Q: What is the target?

A: A response regulatory domain-containing protein from Aquimarina, possibly just one domain of it.

Q: Here is its sequence: MMKKLKRFLLIDDSKATNFFNKTIIEKVQCVEEVFIAENGKQALEHIQSEIVPEIIFLDINMPVMDGWEFITEYQKLEDRYKGSIIILMLGTELSKEDQEKAERILEIKEYAQKMLTKEIVCKIVTKYFKSSELDSCSESYKKIL

And the starting 69-residue minibinder: NEPEKIGKKIGKKLYDENGKDIEKALEAVIDYVQPALKKIEKNKDKKDKKRQLKILEFIVAAFMALLKQ

Where do they meet?

A: Binder helices 2 and 3 cover the target's helical Phe19, Phe20 and Ile24 and the loop around Met115. Every structure and outcome here is computed, and none is measured. Each variant is compared with the parent, the best design so far.

Q: What does I30V do?

A: It is predicted to bind more tightly and becomes the parent. Valine, in helix 2, keeps isoleucine's contacts with target Ile24 and Lys27, so the smaller side chain may simply fit more comfortably.

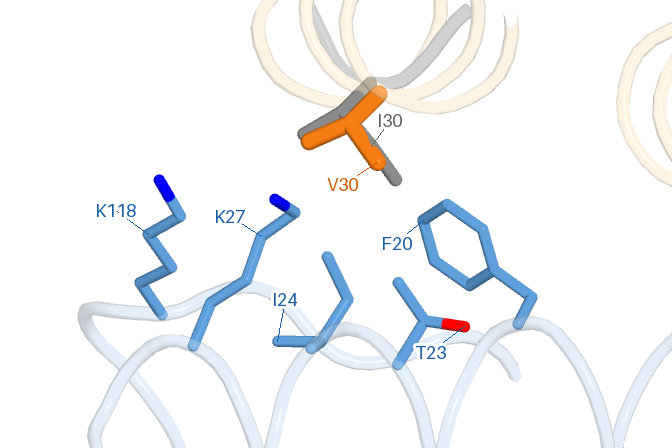
I30V near target Ile24 and Lys27, with the old side chain gray, the new orange and target residues blue. In every panel, a dashed line is a polar contact in that particular model; the text counts only contacts that most of the models share.

Q: And V60A?

A: Predicted binding is far weaker, with no reliable pose. Val60, in helix 3, rests against target Ala16 and Phe20, and alanine probably leaves that hydrophobic space underfilled.

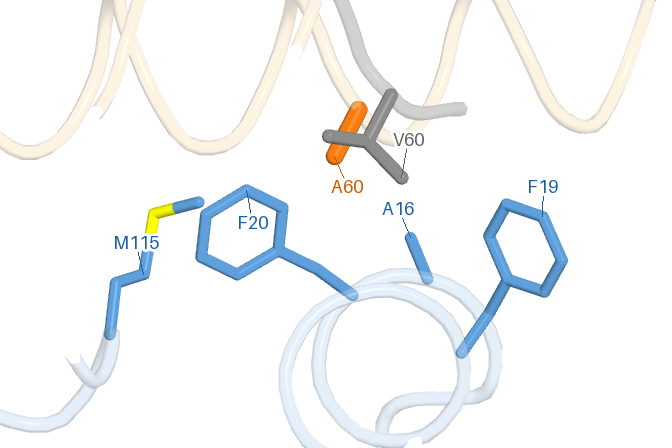
V60A beside target Ala16 and Phe20.

Q: What about I6V, V33L and A65E together?

A: This variant is predicted to bind more weakly. Position 33, in helix 2, touches target Phe20 either way, while 6 and 65 make no lasting target contact. The contacts don't explain the loss.

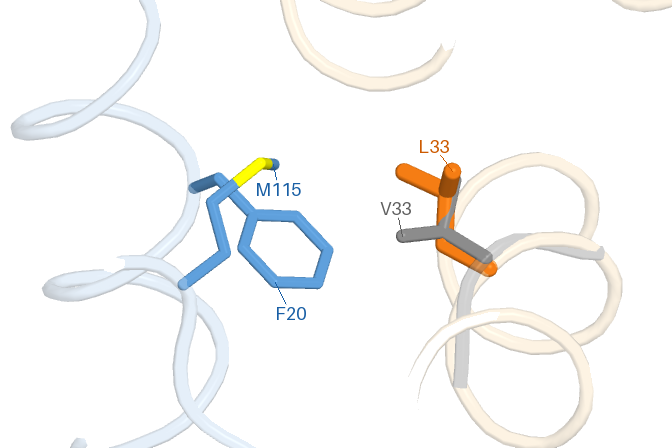
V33L with target Phe20 and Met115.

Q: How do E41A, L56A and A65E fare?

A: They are predicted to bind more tightly, and all carry forward. Glu41, in helix 2, only grazed the target, whereas Ala41 hydrogen-bonds through its backbone to target Gln113. Ala56, in helix 3, still meets target Met115, and 65 stays off the interface. Binder Lys38 loses its salt bridge to Glu119. Less bulk may let the helices settle, though no substitution is isolated.

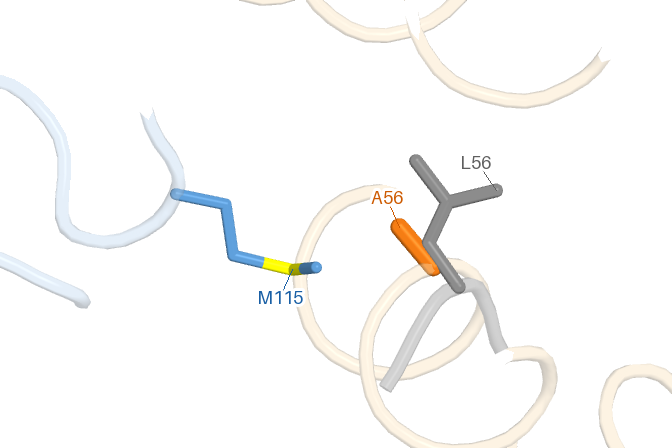
L56A next to target Met115.

Q: And A41S, L53F and V60D?

A: Much weaker binding is predicted, and the pose shifts. Ser41 trades the Gln113 bond for contact with target Ile120, and helix 3's position 53 loses Gly91 and Gln113. Asp60 only brushes Ala16; a charge plausibly suits this hydrophobic spot poorly.

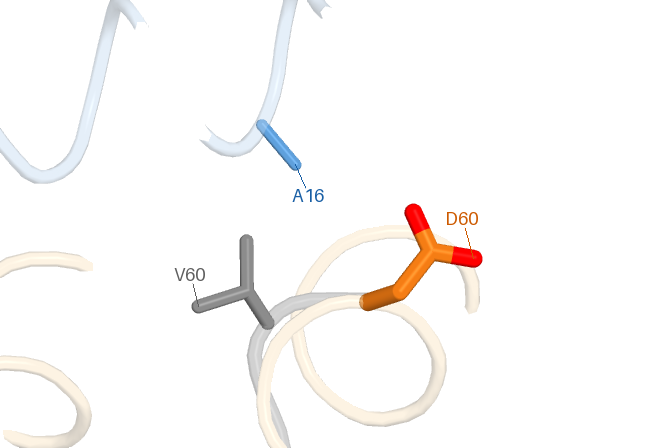
V60D near target Ala16, with the old binder laid onto the new pose.

Q: What happens with L37A, A41S and K49I?

A: The variant is predicted to bind far more weakly. Ala37, in helix 2, keeps a backbone bond to target Gln113 but loses leucine's contacts with Phe20, Met115 and Thr117, a likely cost. Ser41 loses its Gln113 bond, and position 49 its faint contact there.

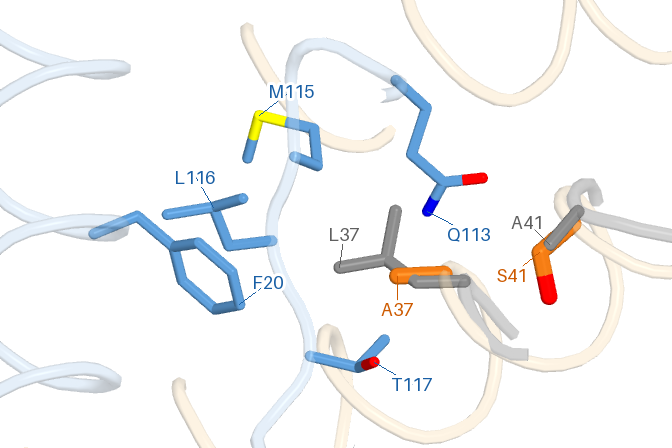
L37A and A41S around target Phe20, Gln113 and Met115.

Q: V33I, Q34L and A41K?

A: These helix 2 substitutions give far weaker predicted binding and no dependable pose. Gln34 hydrogen-bonded to the target backbone at Leu116 and Lys118, which leucine's side chain cannot do. Branching at 33 or bulk at 41 may also matter.

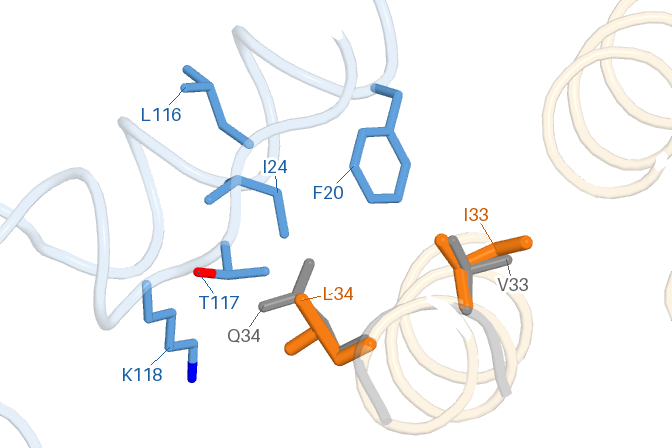
Q34L and V33I near target Phe20, Leu116 and Lys118.

Q: What does K50Y do alone?

A: It is predicted to bind much more weakly, and its placement is uncertain. Lys50, in helix 3, lay against target Thr92; a rigid ring may not fit beside that loop.

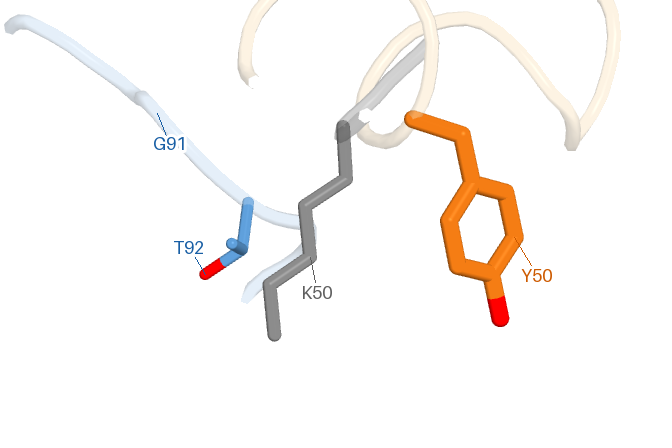
K50Y by target Gly91 and Thr92.

Q: And A25T, K50A and A56N?

A: Predicted affinity drops sharply. Thr25 stays off the interface, Ala50 loses target Thr92, and Asn56 sets a polar group against hydrophobic Met115, perhaps unfavorably. The binder shifts, breaking its Gln34 bond to target Leu116.

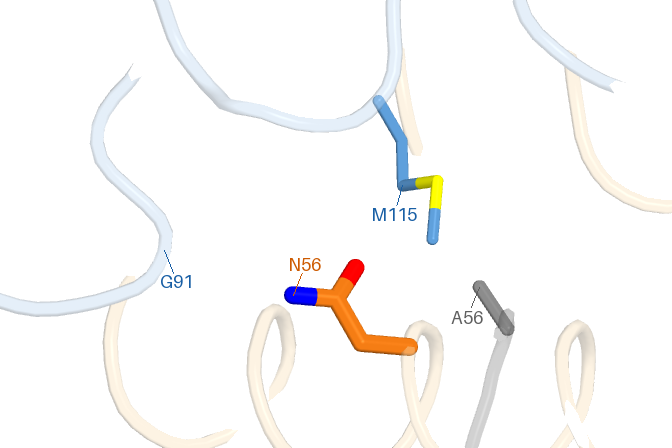
A56N with target Gly91 and Met115.

Q: What about V33L, D48E and K50L?

A: This variant is predicted to bind more tightly and becomes the parent. Leu33 keeps contact with target Phe20, position 48 stays clear, and Leu50 exchanges Thr92 for a light touch on Gly91. Binder Lys38 regains its salt bridge to Glu119, which may help. V33L also appeared in a losing variant, so its own contribution is unclear.

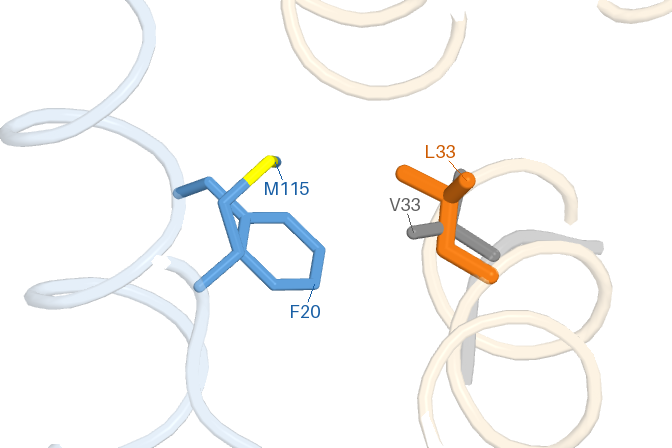
V33L beside target Phe20 and Met115.

Q: K12R, F63Y and L66K?

A: The prediction is much weaker binding. Positions 12 and 66 lie off the interface, but helix 3's position 63 loses target Phe19, perhaps because the added hydroxyl fits badly. Binder Glu27 also loses its salt bridge to target Lys27.

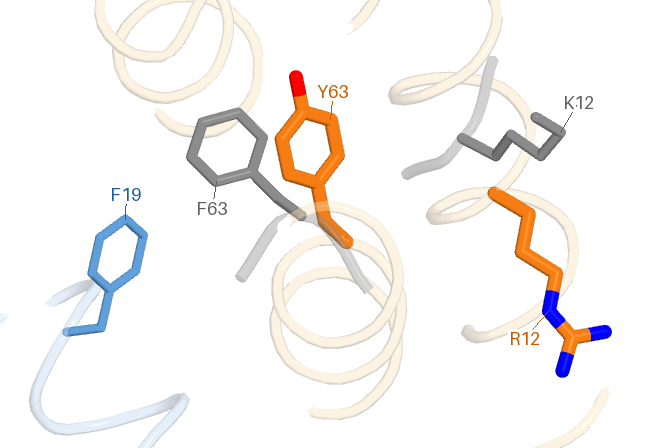
F63Y and K12R, with target Phe19.

Q: How do L37F, L53F and A61R fare?

A: They are predicted to bind far more weakly. Phe37 retains target Phe20 and Met115 and adds Thr117, Phe53 swaps Gly91 for Met115, and position 61 still skims Ala16. Yet the backbone bonds from 37 and 41 to Gln113 vanish, as does Ala56's contact with Met115, suggesting that the rings crowd this loop.

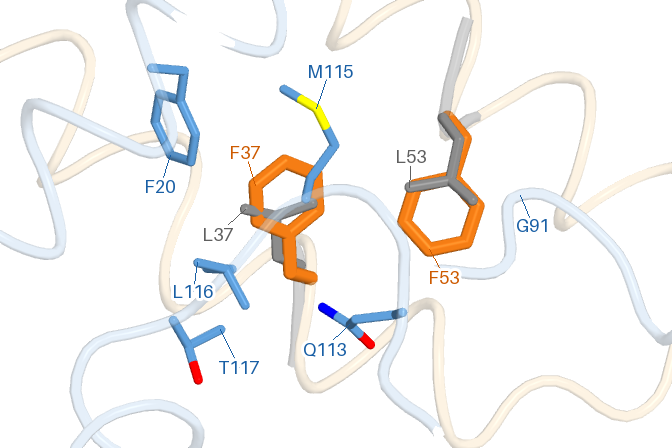
L37F and L53F around target Phe20, Gln113 and Met115.

Q: And L26I, A56M and A61I?

A: Binding is expected to be far weaker. In helix 2, Ile26 loses leucine's hold on target Phe19 and only grazes Thr23 and Lys27. Met56 still meets Met115 and Ile61 now presses against Ala16, but that apparently does not compensate.

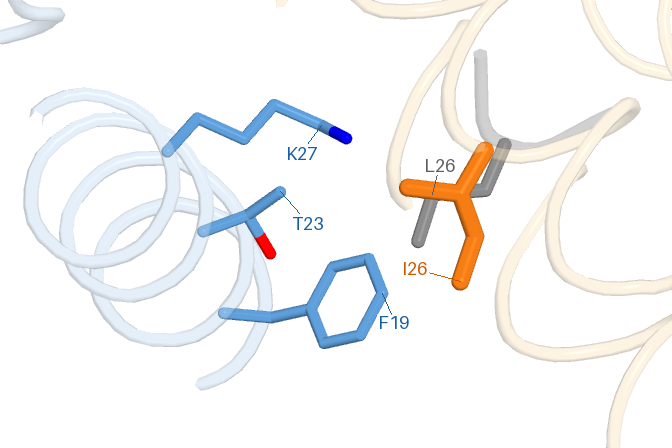
L26I near target Phe19, Thr23 and Lys27.

Q: What does V29I do?

A: Predicted binding is about the same, and the parent stays. Neither side chain at this helix 2 position steadily contacts the target.

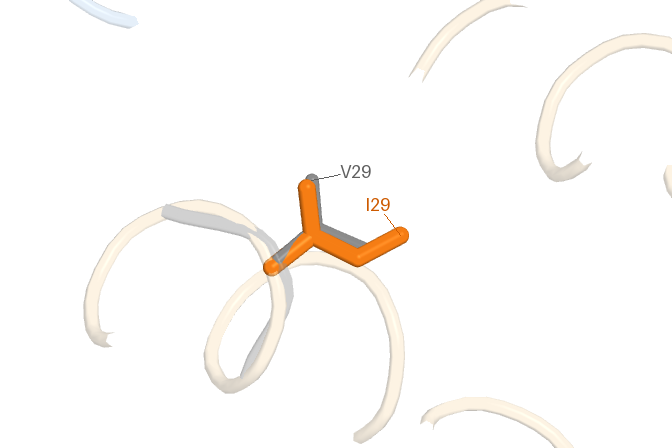
V29I, with no target residue close enough to draw.

Q: A41Y, K46S and E57A?

A: The variant is predicted to bind more weakly. Tyr41 replaces the Gln113 bond with one to target Met115's backbone and leans on Gln113 and Ile120. In helix 3, Ser46 loses target Glu93 and Ala57 loses a hydrogen bond to Ser14, which may outweigh those gains.

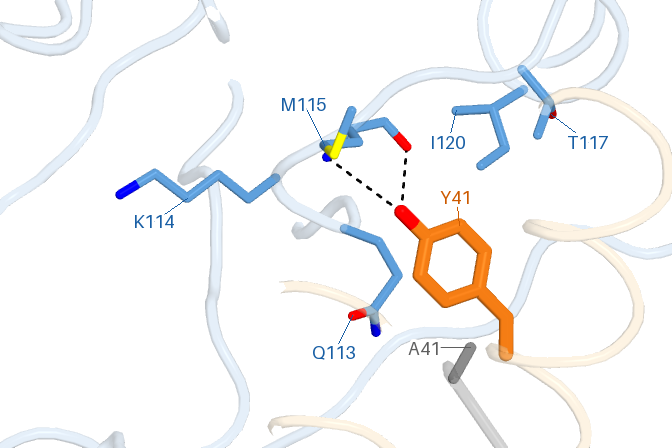
A41Y among target Gln113, Met115 and Ile120.

Q: What about K49L, L53M and E57D?

A: Far weaker binding is predicted, without a trustworthy pose. In the parent, Lys49 brushes target Gln113, Leu53 fits against Gly91 and Gln113, and Glu57 bonds to Ser14. Aspartate may be too short for that bond, though any of these could be responsible.

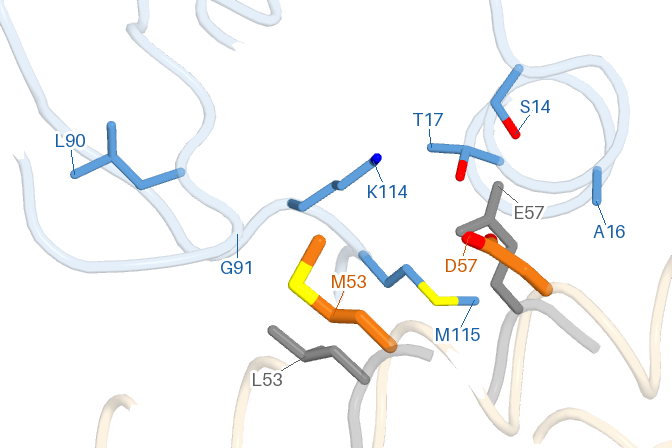
E57D and L53M near target Ser14 and Gly91, with the variant laid onto the earlier pose.

Q: And V30D, L37H and L67M?

A: They are predicted to bind much more weakly, in a shifted pose. Asp30 abandons target Ile24 and Lys27, His37 leaves Phe20 and Met115 for Ile120, and position 67 loses its slight contact with Phe19. Binder Gln34's backbone-directed bonds break too. Polar groups probably suit this hydrophobic surface poorly.

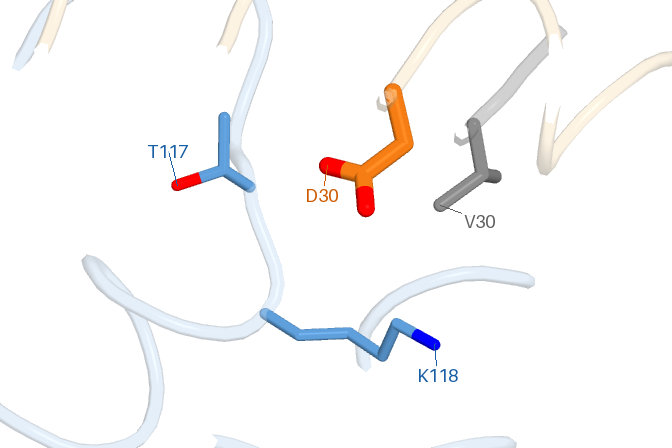
V30D by target Thr117 and Lys118, with the old binder laid onto the new pose.

Q: What does I6V do alone?

A: Predicted affinity is essentially unchanged, so it is not kept. This helix 1 position stays off the interface with either residue.

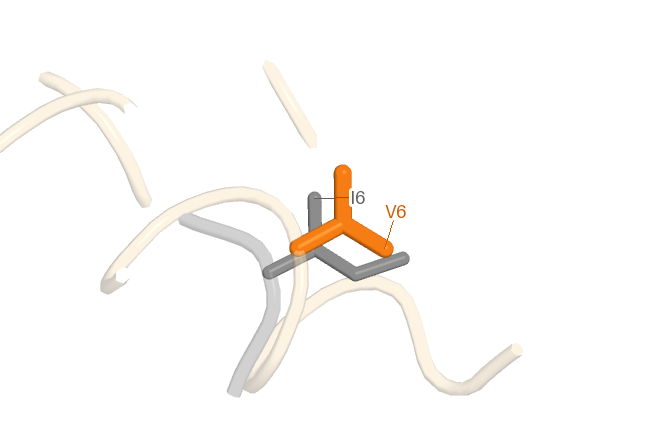
I6V, with no target residue near enough to show.

Q: K38R, A41G and L67G?

A: The variant is predicted to bind about as tightly as the parent, which stays. Arg38, in helix 2, keeps the salt bridge to target Glu119 and adds Ile144. Gly41 loses the Gln113 bond, Gly67 no longer brushes Phe19, and binder Leu53 loses Gln113. Gains and losses may cancel.

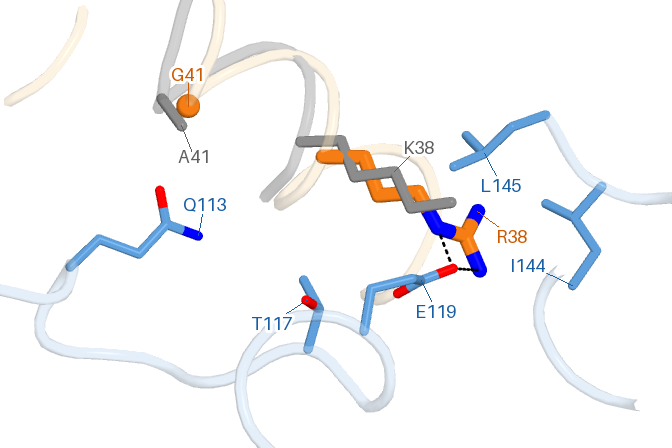
K38R and A41G near target Gln113, Glu119 and Ile144.

Q: Which design is best overall?

A: The one carrying I30V, V33L, E41A, D48E, K50L, L56A and A65E. It is predicted to bind far more tightly than the start, with a confidently modelled interface.

Its sequence is: NEPEKIGKKIGKKLYDENGKDIEKALEAVVDYLQPALKKIAKNKDKKEKLRQLKIAEFIVAAFMELLKQ

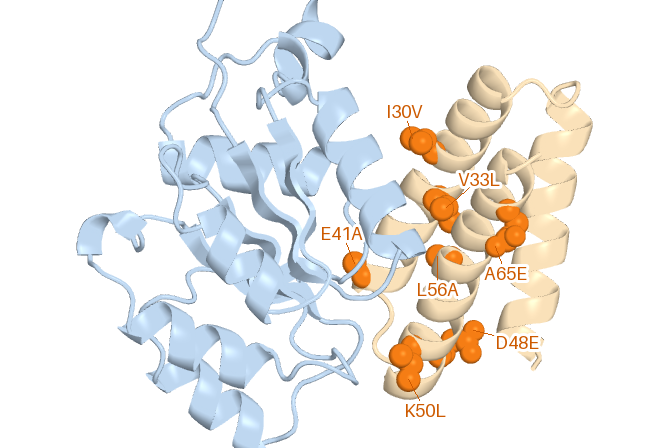
The final complex, target pale blue and binder pale orange, with side chains that differ from the start as orange spheres.

Q: What does this target want from a binder?

A: The predictions favor hydrophobic side chains of well-matched size: binder Leu26, Phe63 and Met64 on target Phe19; Leu33, Leu37 and Val60 on Phe20; Val30 on Ile24; Ala56 on Met115; and Leu53 by Gly91 and Gln113. Around them, they favor Gln34 bonding to the target backbone, Glu57 reaching Ser14, Glu27 pairing with target Lys27, a positive residue at 38 facing Glu119, and a small one at 41.

The clearest things to avoid are alanine at 60 and tyrosine at 50, each tested alone. Combined substitutions also caution, less certainly, against polar groups at 30, 37, 56, 60 or 63, rings at 37 or 53, shrinking Leu37, and giving up Gln34's hydrogen bonds.